User: The target is Autophagy-related protein from Blepharisma stoltei.

Target sequence: MSLDRSEIKKYKESTQFQVRKESYDKIMRENPGKYPCVIIKGNRCKYNIPTHKFALEGSMTVSCFLYTLRRYFKLSPKQGLYLYLCDTLPMLGAKISELHQRCSDEDGCLYFVLTNQEDKGAMSV

Starting minibinder sequence: GIIFIVELEDKDGVSIVFTLNPEISEEELKEYISKAKRVAAFDSDGNLELESKEDVLKFAEEYYKKRRQ

Computed backbone of the complex, before any changes:
Amino acid sequence: MSLDRSEIKKYKESTQFQVRKESYDKIMRENPGKYPCVIIKGNRCKYNIPTHKFALEGSMTVSCFLYTLRRYFKLSPKQGLYLYLCDTLPMLGAKISELHQRCSDEDGCLYFVLTNQEDKGAMSV
Amino acid sequence: GIIFIVELEDKDGVSIVFTLNPEISEEELKEYISKAKRVAAFDSDGNLELESKEDVLKFAEEYYKKRRQ
């Protein structure tokens, strides 16, 4: 999971904070009730991710978002898909608005890490 | 229950994703399906997964037909 934090850091460092914040603020102004979410590919994830920037309705659940991503990425039922937030797997019933309130970045975006395998909290050392 | 998922794309390439509940009218649903980049229908019980505009439209017509009965 710490390697995936470095991927978030690399993404955020590619664009200045104020530029990111203004972009996300615009998304929220133009899309009331929706929240800016960015999908960051985990270090070992090999899926093709054609788009990574979303405005998700706050009442949408994690399960609905995962369903959407499976379709968008054209994943088979055998291919695993996991979204990490705050270094944990959010509950499938959790709403985007609730997650945004607790876990959004200072720039206003909710950054998810996408992986094809479930990682356990304790890593082998 | 039935969940309709709609994806629009804005002029900046942002994917705008939301759900529509069954309280929306058939006419409104058809308009969203027409405008959307992608649509899907999903049963919260896990018995339904529709991924094309054509399949979602066909399902929606039967869905609203049953509600009128």

All structures and outcomes here come from computation, not from experiment.

Is complex formation favoured or disfavoured by E to D at binder position 49?

Model: Neither; predicted formation is unaffected. On the binder's fourth strand, E49 only grazes target Y67. The shorter D49 hydrogen-bonds to it and forms a salt bridge with target R71, while binder I16 loses contact with target N31. The new polar contacts bring no net advantage, so the starting design remains the baseline.

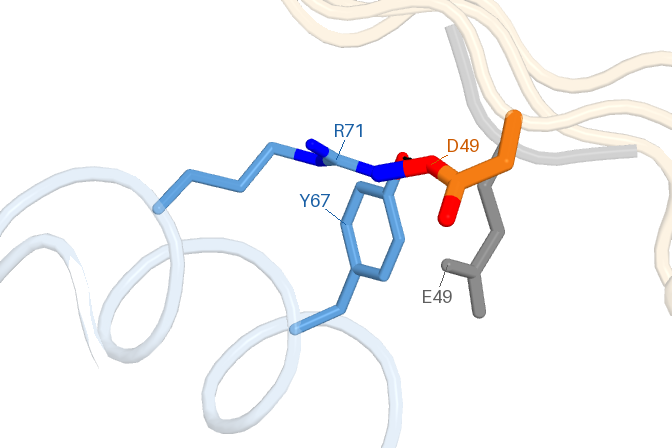
E to D at position 49, with the old side chain gray, the new one orange, and target Y67 and R71 blue. Here and below, any dashes link polar atoms that lie close in one sampled model; some don't hold up in repeat predictions, and the text doesn't count them.

User: Is the variant with V to Y at position 14 an improvement over the baseline?

Model: Yes, a predicted improvement. In this binder loop, valine rests against target I27, K53 and F54. Tyrosine keeps those contacts and also reaches P36, suggesting that its ring fills a largely nonpolar site more completely. The binder shifts, its I5 moving from target Y67 to T68 and Y72, and its D10 forming a salt bridge with target K26. Y14 joins the baseline.

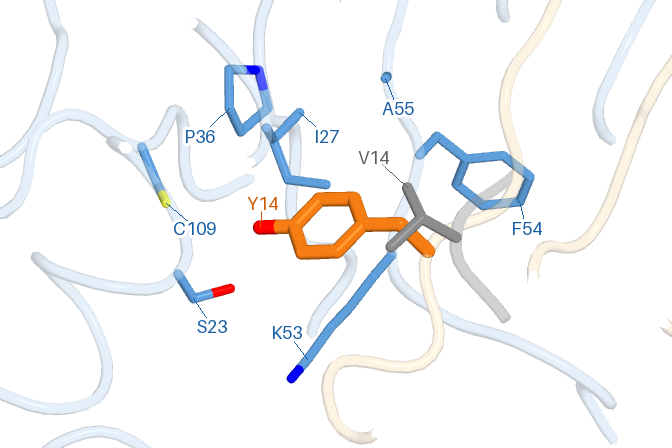
V to Y at position 14, with target residues including I27, P36, K53 and F54.

User: Can the variant with F to Y at position 42 out-bind the baseline?

Model: No, it is predicted to fall far short. F42, on the binder's third strand, lies against target Y67, T68 and R71, whereas tyrosine keeps only Y67. The binder repositions and loses its salt bridge to target K26. The added hydroxyl may be hard to accommodate among these particular neighbours. F42 stays.

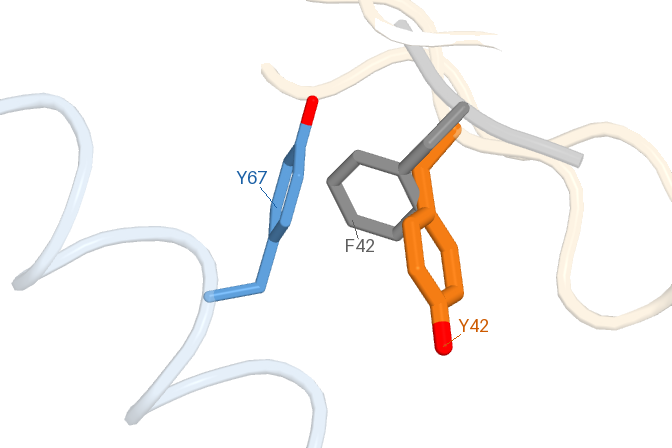
F to Y at position 42 beside target Y67, with the old binder laid onto the new pose.

User: How should the variant with F to Q at position 42 rank against the baseline?

Model: Far below it in predicted binding. Glutamine touches and hydrogen-bonds to target Y67 but gives up T68 and R71, and binder I5 leaves target T68 and Y72. A flexible amide apparently cannot replace a broad ring against this helix. The baseline stands.

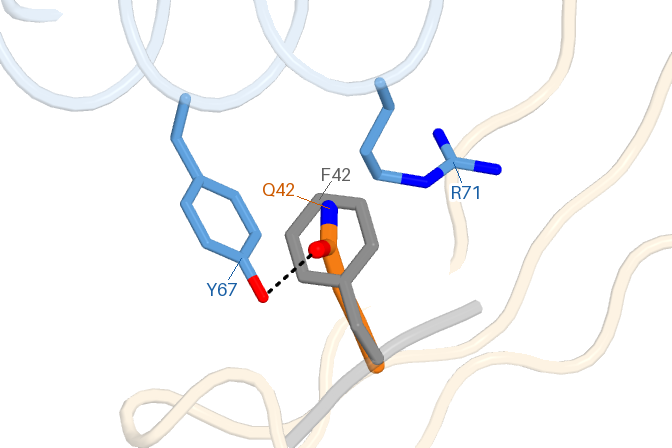
F to Q at position 42 near target Y67 and R71, with the old binder laid onto the new pose.

User: Evaluate the effect of I to A at position 5 on affinity.

Model: There is no discernible effect on computed affinity. I5, on the binder's first strand, contacts target T68 and Y72, while alanine has no lasting contact. New contacts elsewhere, including binder I3 against target C64, may compensate. I5 is retained, though its bulk seems dispensable.

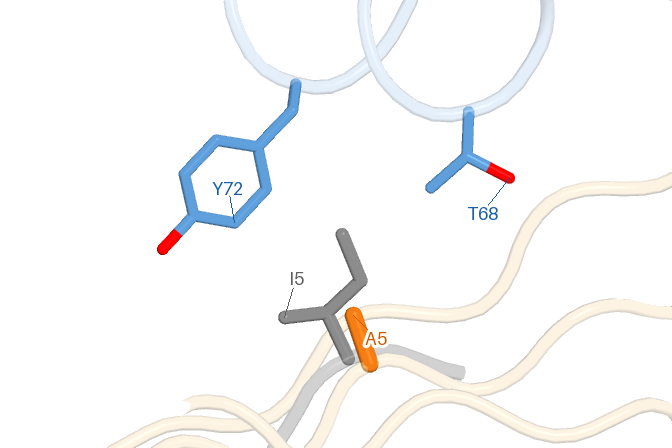
I to A at position 5, with target T68 and Y72.

User: Is complex formation favoured or disfavoured by combining V to F at position 17, F to Q at position 18 and E to W at position 49?

Model: Strongly disfavoured, in the prediction. On the binder's second strand, F17 extends valine's contact with target L56 to F54, T68 and Y72, and Q18 still touches target K34. W49 trades salt bridges with target R71 and K74 for packing against Y67 and R71. Crowding, the lost ring or the lost charge could each contribute, but this variant cannot separate them. None is kept.

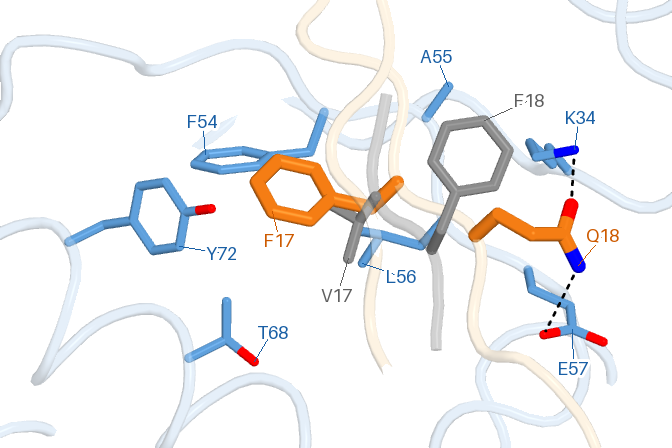
V to F at position 17 and F to Q at position 18, with target residues including K34, F54, L56 and Y72.

User: Is E to D at position 7 an improvement over the baseline?

Model: No, its predicted binding is on par. E7, on the binder's first strand, leans on target Y72 and hydrogen-bonds to it. The shorter aspartate hardly reaches that ring, so these contacts appear nonessential. E7 remains.

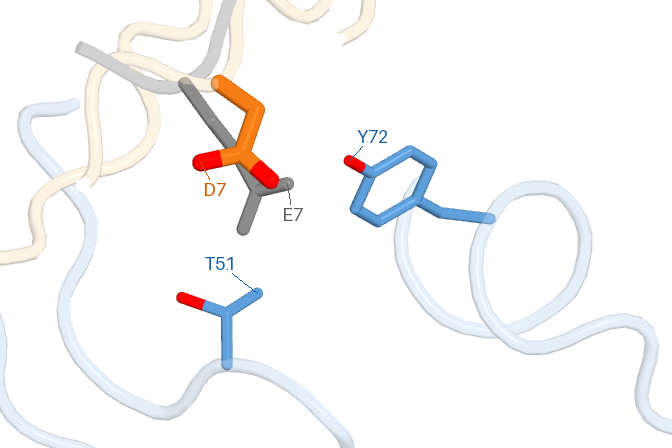
E to D at position 7, with target T51 and Y72.

User: Can the variant with S to A at position 15 out-bind the baseline?

Model: Yes, it is predicted to. Both residues sit against target F54 and pair the binder's second strand with target K53 and A55 through backbone hydrogen bonds. Elsewhere, binder V17 gains a backbone bond with target E57, and binder E7 a hydrogen bond to target T51. The contacts at position 15 don't explain the gain, though a methyl group may suit an aromatic neighbour better than a hydroxyl does. A15 enters the baseline.

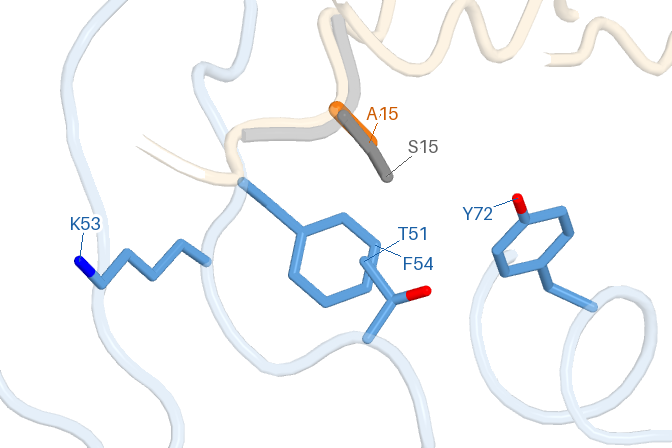
S to A at position 15, with target T51, K53, F54 and Y72.

User: Where does E to I at position 7 rank against the baseline?

Model: Far below it in modelled binding. Isoleucine still touches target Y72 but cannot make glutamate's hydrogen bonds to T51 and Y72, and binder I5 loses its helix contacts. Since aspartate is tolerated, this site probably prefers a polar or acidic residue more than any particular bond. E7 stays.

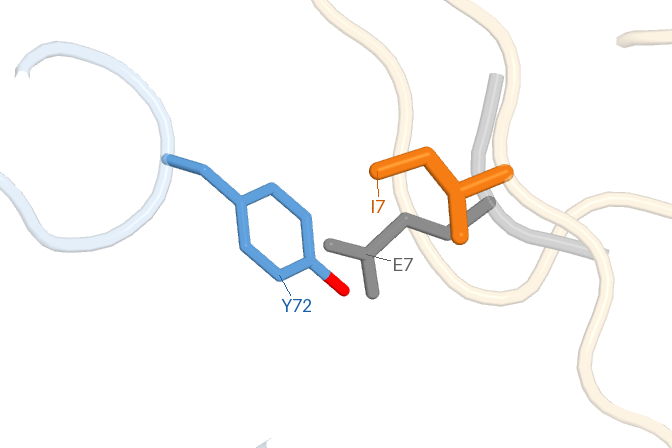
E to I at position 7 beside target Y72, with the old binder laid onto the new pose.

User: Evaluate how F to Q at position 42 affects affinity now that the binder carries A15.

Model: Predicted affinity drops sharply again. Of phenylalanine's contacts with target Y67, T68 and R71, glutamine keeps only Y67, and the binder shifts. This strengthens the inference that a ring matters here. The substitution is dropped.

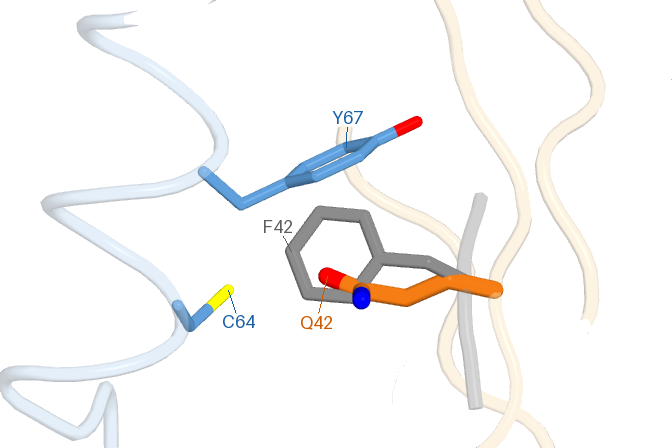
F to Q at position 42 near target C64 and Y67, with the old binder laid onto the new pose.

User: Is complex formation favoured or disfavoured by I to M at position 24, A to F at position 40 and F to Y at position 42 together?

Model: Favoured, according to the prediction. Binder loop position 24 has no persistent target contact either way. On the third strand, F40 meets target Y72, as alanine does, and Y42 contacts target R71 and Y72 instead of Y67, T68 and R71. The backbone bond to target Y67 passes from binder S44 to G46.

Tyrosine alone at position 42 fares badly on an earlier baseline, so its effect seems to depend on its surroundings, perhaps the neighbouring F40. No single substitution can take the credit, and all three join the baseline.

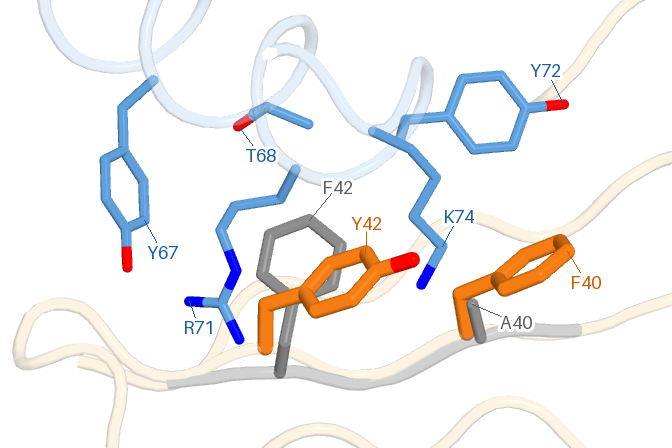
A to F at position 40 and F to Y at position 42, with target Y67, T68, R71, Y72 and K74.

User: Is F to R at position 18 an improvement over this baseline?

Model: No, it is a large predicted step backward. Binder F18 lies against target K34 and E57. Arginine loses E57 and brings a positive charge close to the positive K34, so lost packing and repulsion are both plausible causes. F18 is kept.

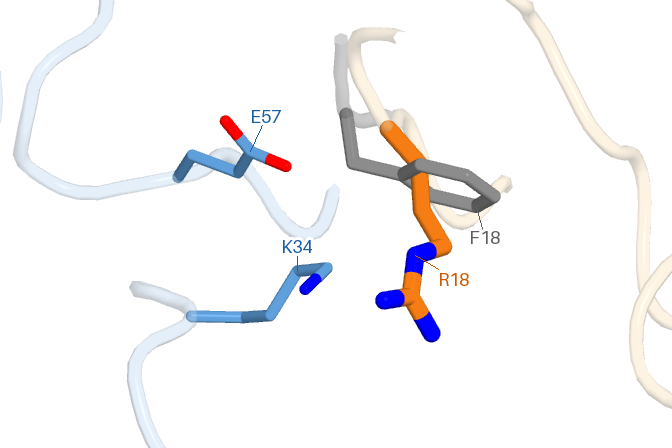
F to R at position 18, with target K34 and E57.

User: Can a variant with G to A at position 13, I to V at position 16 and T to I at position 19 out-bind the baseline?

Model: No, the prediction is a tie. Binder loop position 13 only skims the target with either residue. On the second strand, the smaller V16 keeps target K34 but loses N31, while I19 preserves the backbone bond to target E57 and adds contact with C64. Gains and losses may cancel, and the baseline is unchanged.

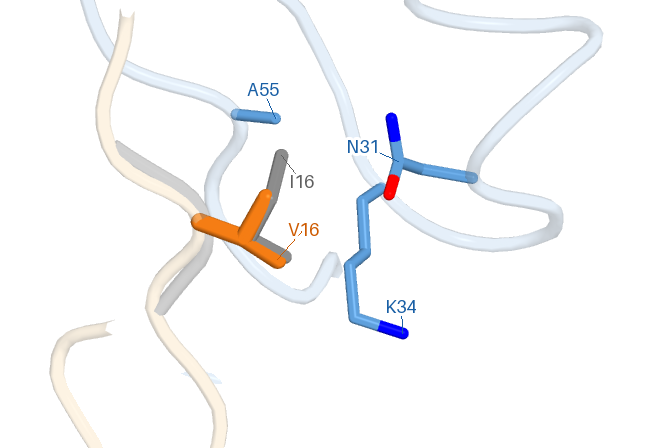
I to V at position 16, with target N31, K34 and A55.

User: How should F to S at position 18 be ranked against the baseline?

Model: Far below it in expected binding. Serine hydrogen-bonds to target E57 but loses the ring's packing against K34 and E57. Because serine is uncharged, losing the ring looks costly even without repulsion. F18 stays.

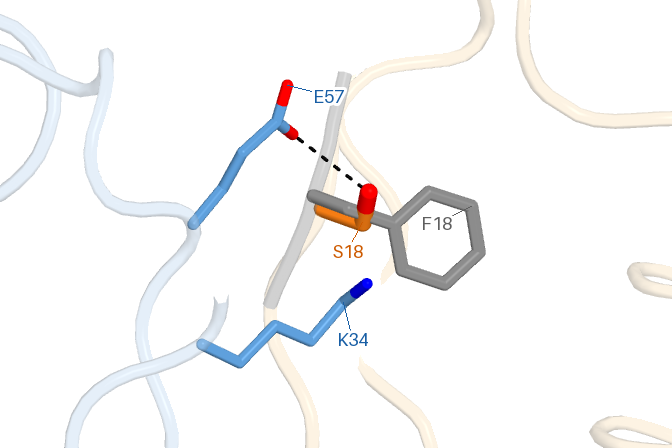
F to S at position 18, with target K34 and E57.

User: Evaluate the effect of V to W at position 17 on affinity.

Model: Computed affinity decreases. Tryptophan retains valine's backbone bonds and its contacts with target L56 and M60, and adds F54, F65, T68 and L69. However, binder I5 loses target T68, and binder Y14 loses target A55. The bulky ring may gain its contacts at the expense of the surrounding fit. V17 remains.

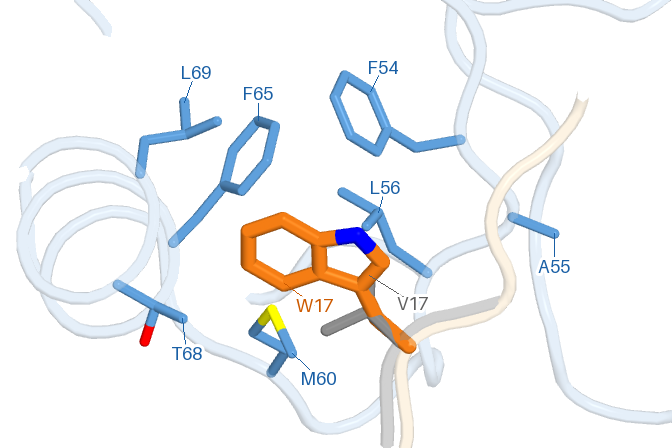
V to W at position 17, with target residues including F54, L56, M60, F65 and L69.

User: Is complex formation favoured or disfavoured by A to V at position 15, S to T at position 25 and S to D at position 44?

Model: Neither; modelled formation is about the same. V15 keeps alanine's backbone bonds and its contact with target F54, suggesting room for a slightly larger nonpolar group. In the binder's loops, position 25 still lacks a stable contact and position 44 still just brushes target Y67. None is carried forward.

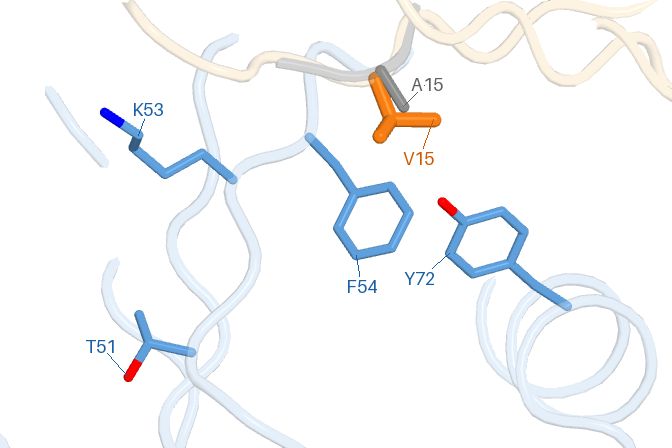
A to V at position 15, with target T51, K53, F54 and Y72.

User: Is F to I at position 18 an improvement over the baseline?

Model: No, predicted binding is much weaker. Isoleucine keeps contact with target E57 but loses K34, and the binder settles differently, its I5 leaving target T68 and Y72. Hydrophobicity alone seems insufficient; a flat ring probably spans the two target side chains better. F18 is retained.

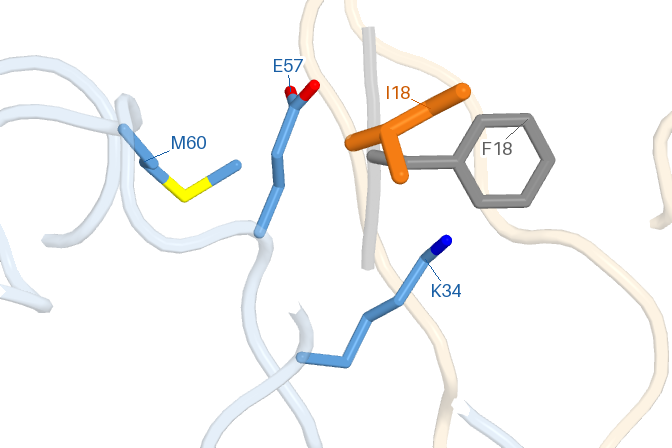
F to I at position 18, with target K34, E57 and M60.

User: Can a variant with Y to V at position 14, A to S at position 15 and Y to F at position 42 out-bind the baseline?

Model: No, it falls far short in the prediction. With these starting residues restored, V14 loses target P36 and A55, S15 adds a hydrogen bond to target H52, and F42 contacts target Y67 instead of R71 and Y72. The binder also moves. This agrees with the earlier gains from Y14 and A15 but does not isolate position 42. The baseline stands.

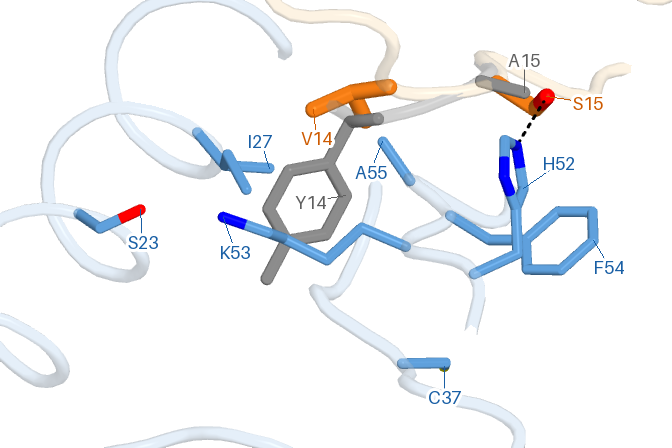
Y to V at position 14 and A to S at position 15, with target residues including I27, H52, K53, F54 and A55.

User: How does E to A at position 49 rank against the baseline?

Model: Level with it in predicted binding. Alanine gives up salt bridges with target R71 and K74 and scarcely reaches R71. Such charge pairs may add little because water solvates the separated charges well. E49 stays.

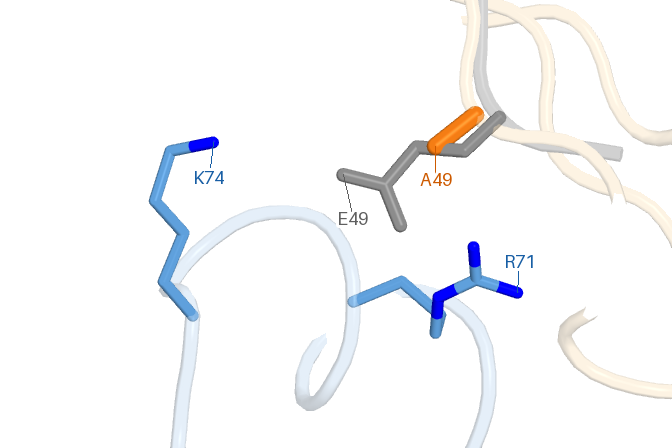
E to A at position 49, with target R71 and K74.

User: Which design is best overall, and what does this target want from a binder?

Model: The best design is: GIIFIVELEDKDGYAIVFTLNPEMSEEELKEYISKAKRVFAYDSDGNLELESKEDVLKFAEEYYKKRRQ

It carries V to Y at position 14, S to A at position 15, I to M at position 24, A to F at position 40 and F to Y at position 42. It is predicted to bind far better than the starting design, with a confidently modelled interface.

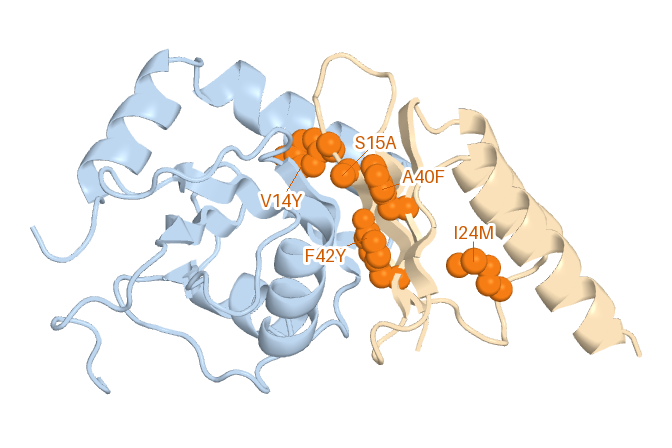
The final complex, with the target pale blue, the binder pale orange and side chains that differ from the start as orange spheres.

The predictions favour a binder strand whose positions 15 and 17 pair through the backbone with target K53, A55 and E57. Along this stretch, they favour tyrosine at 14 against target I27, P36 and F54, a small nonpolar residue at 15, compact valine at 17, and phenylalanine at 18 across target K34 and E57.

Against the target helix bearing Y67, R71 and Y72, they favour an aromatic residue at binder position 42, with tyrosine succeeding only alongside F40 and M24, and an acidic residue at position 7. The binder's I5 and E49 can each become alanine at little predicted cost.

The predictions argue against arginine, serine or isoleucine at binder position 18, glutamine at 42, isoleucine at 7 and tryptophan at 17. Overall, they favour side chains that fit their sites over those that merely add bulk or polar contacts.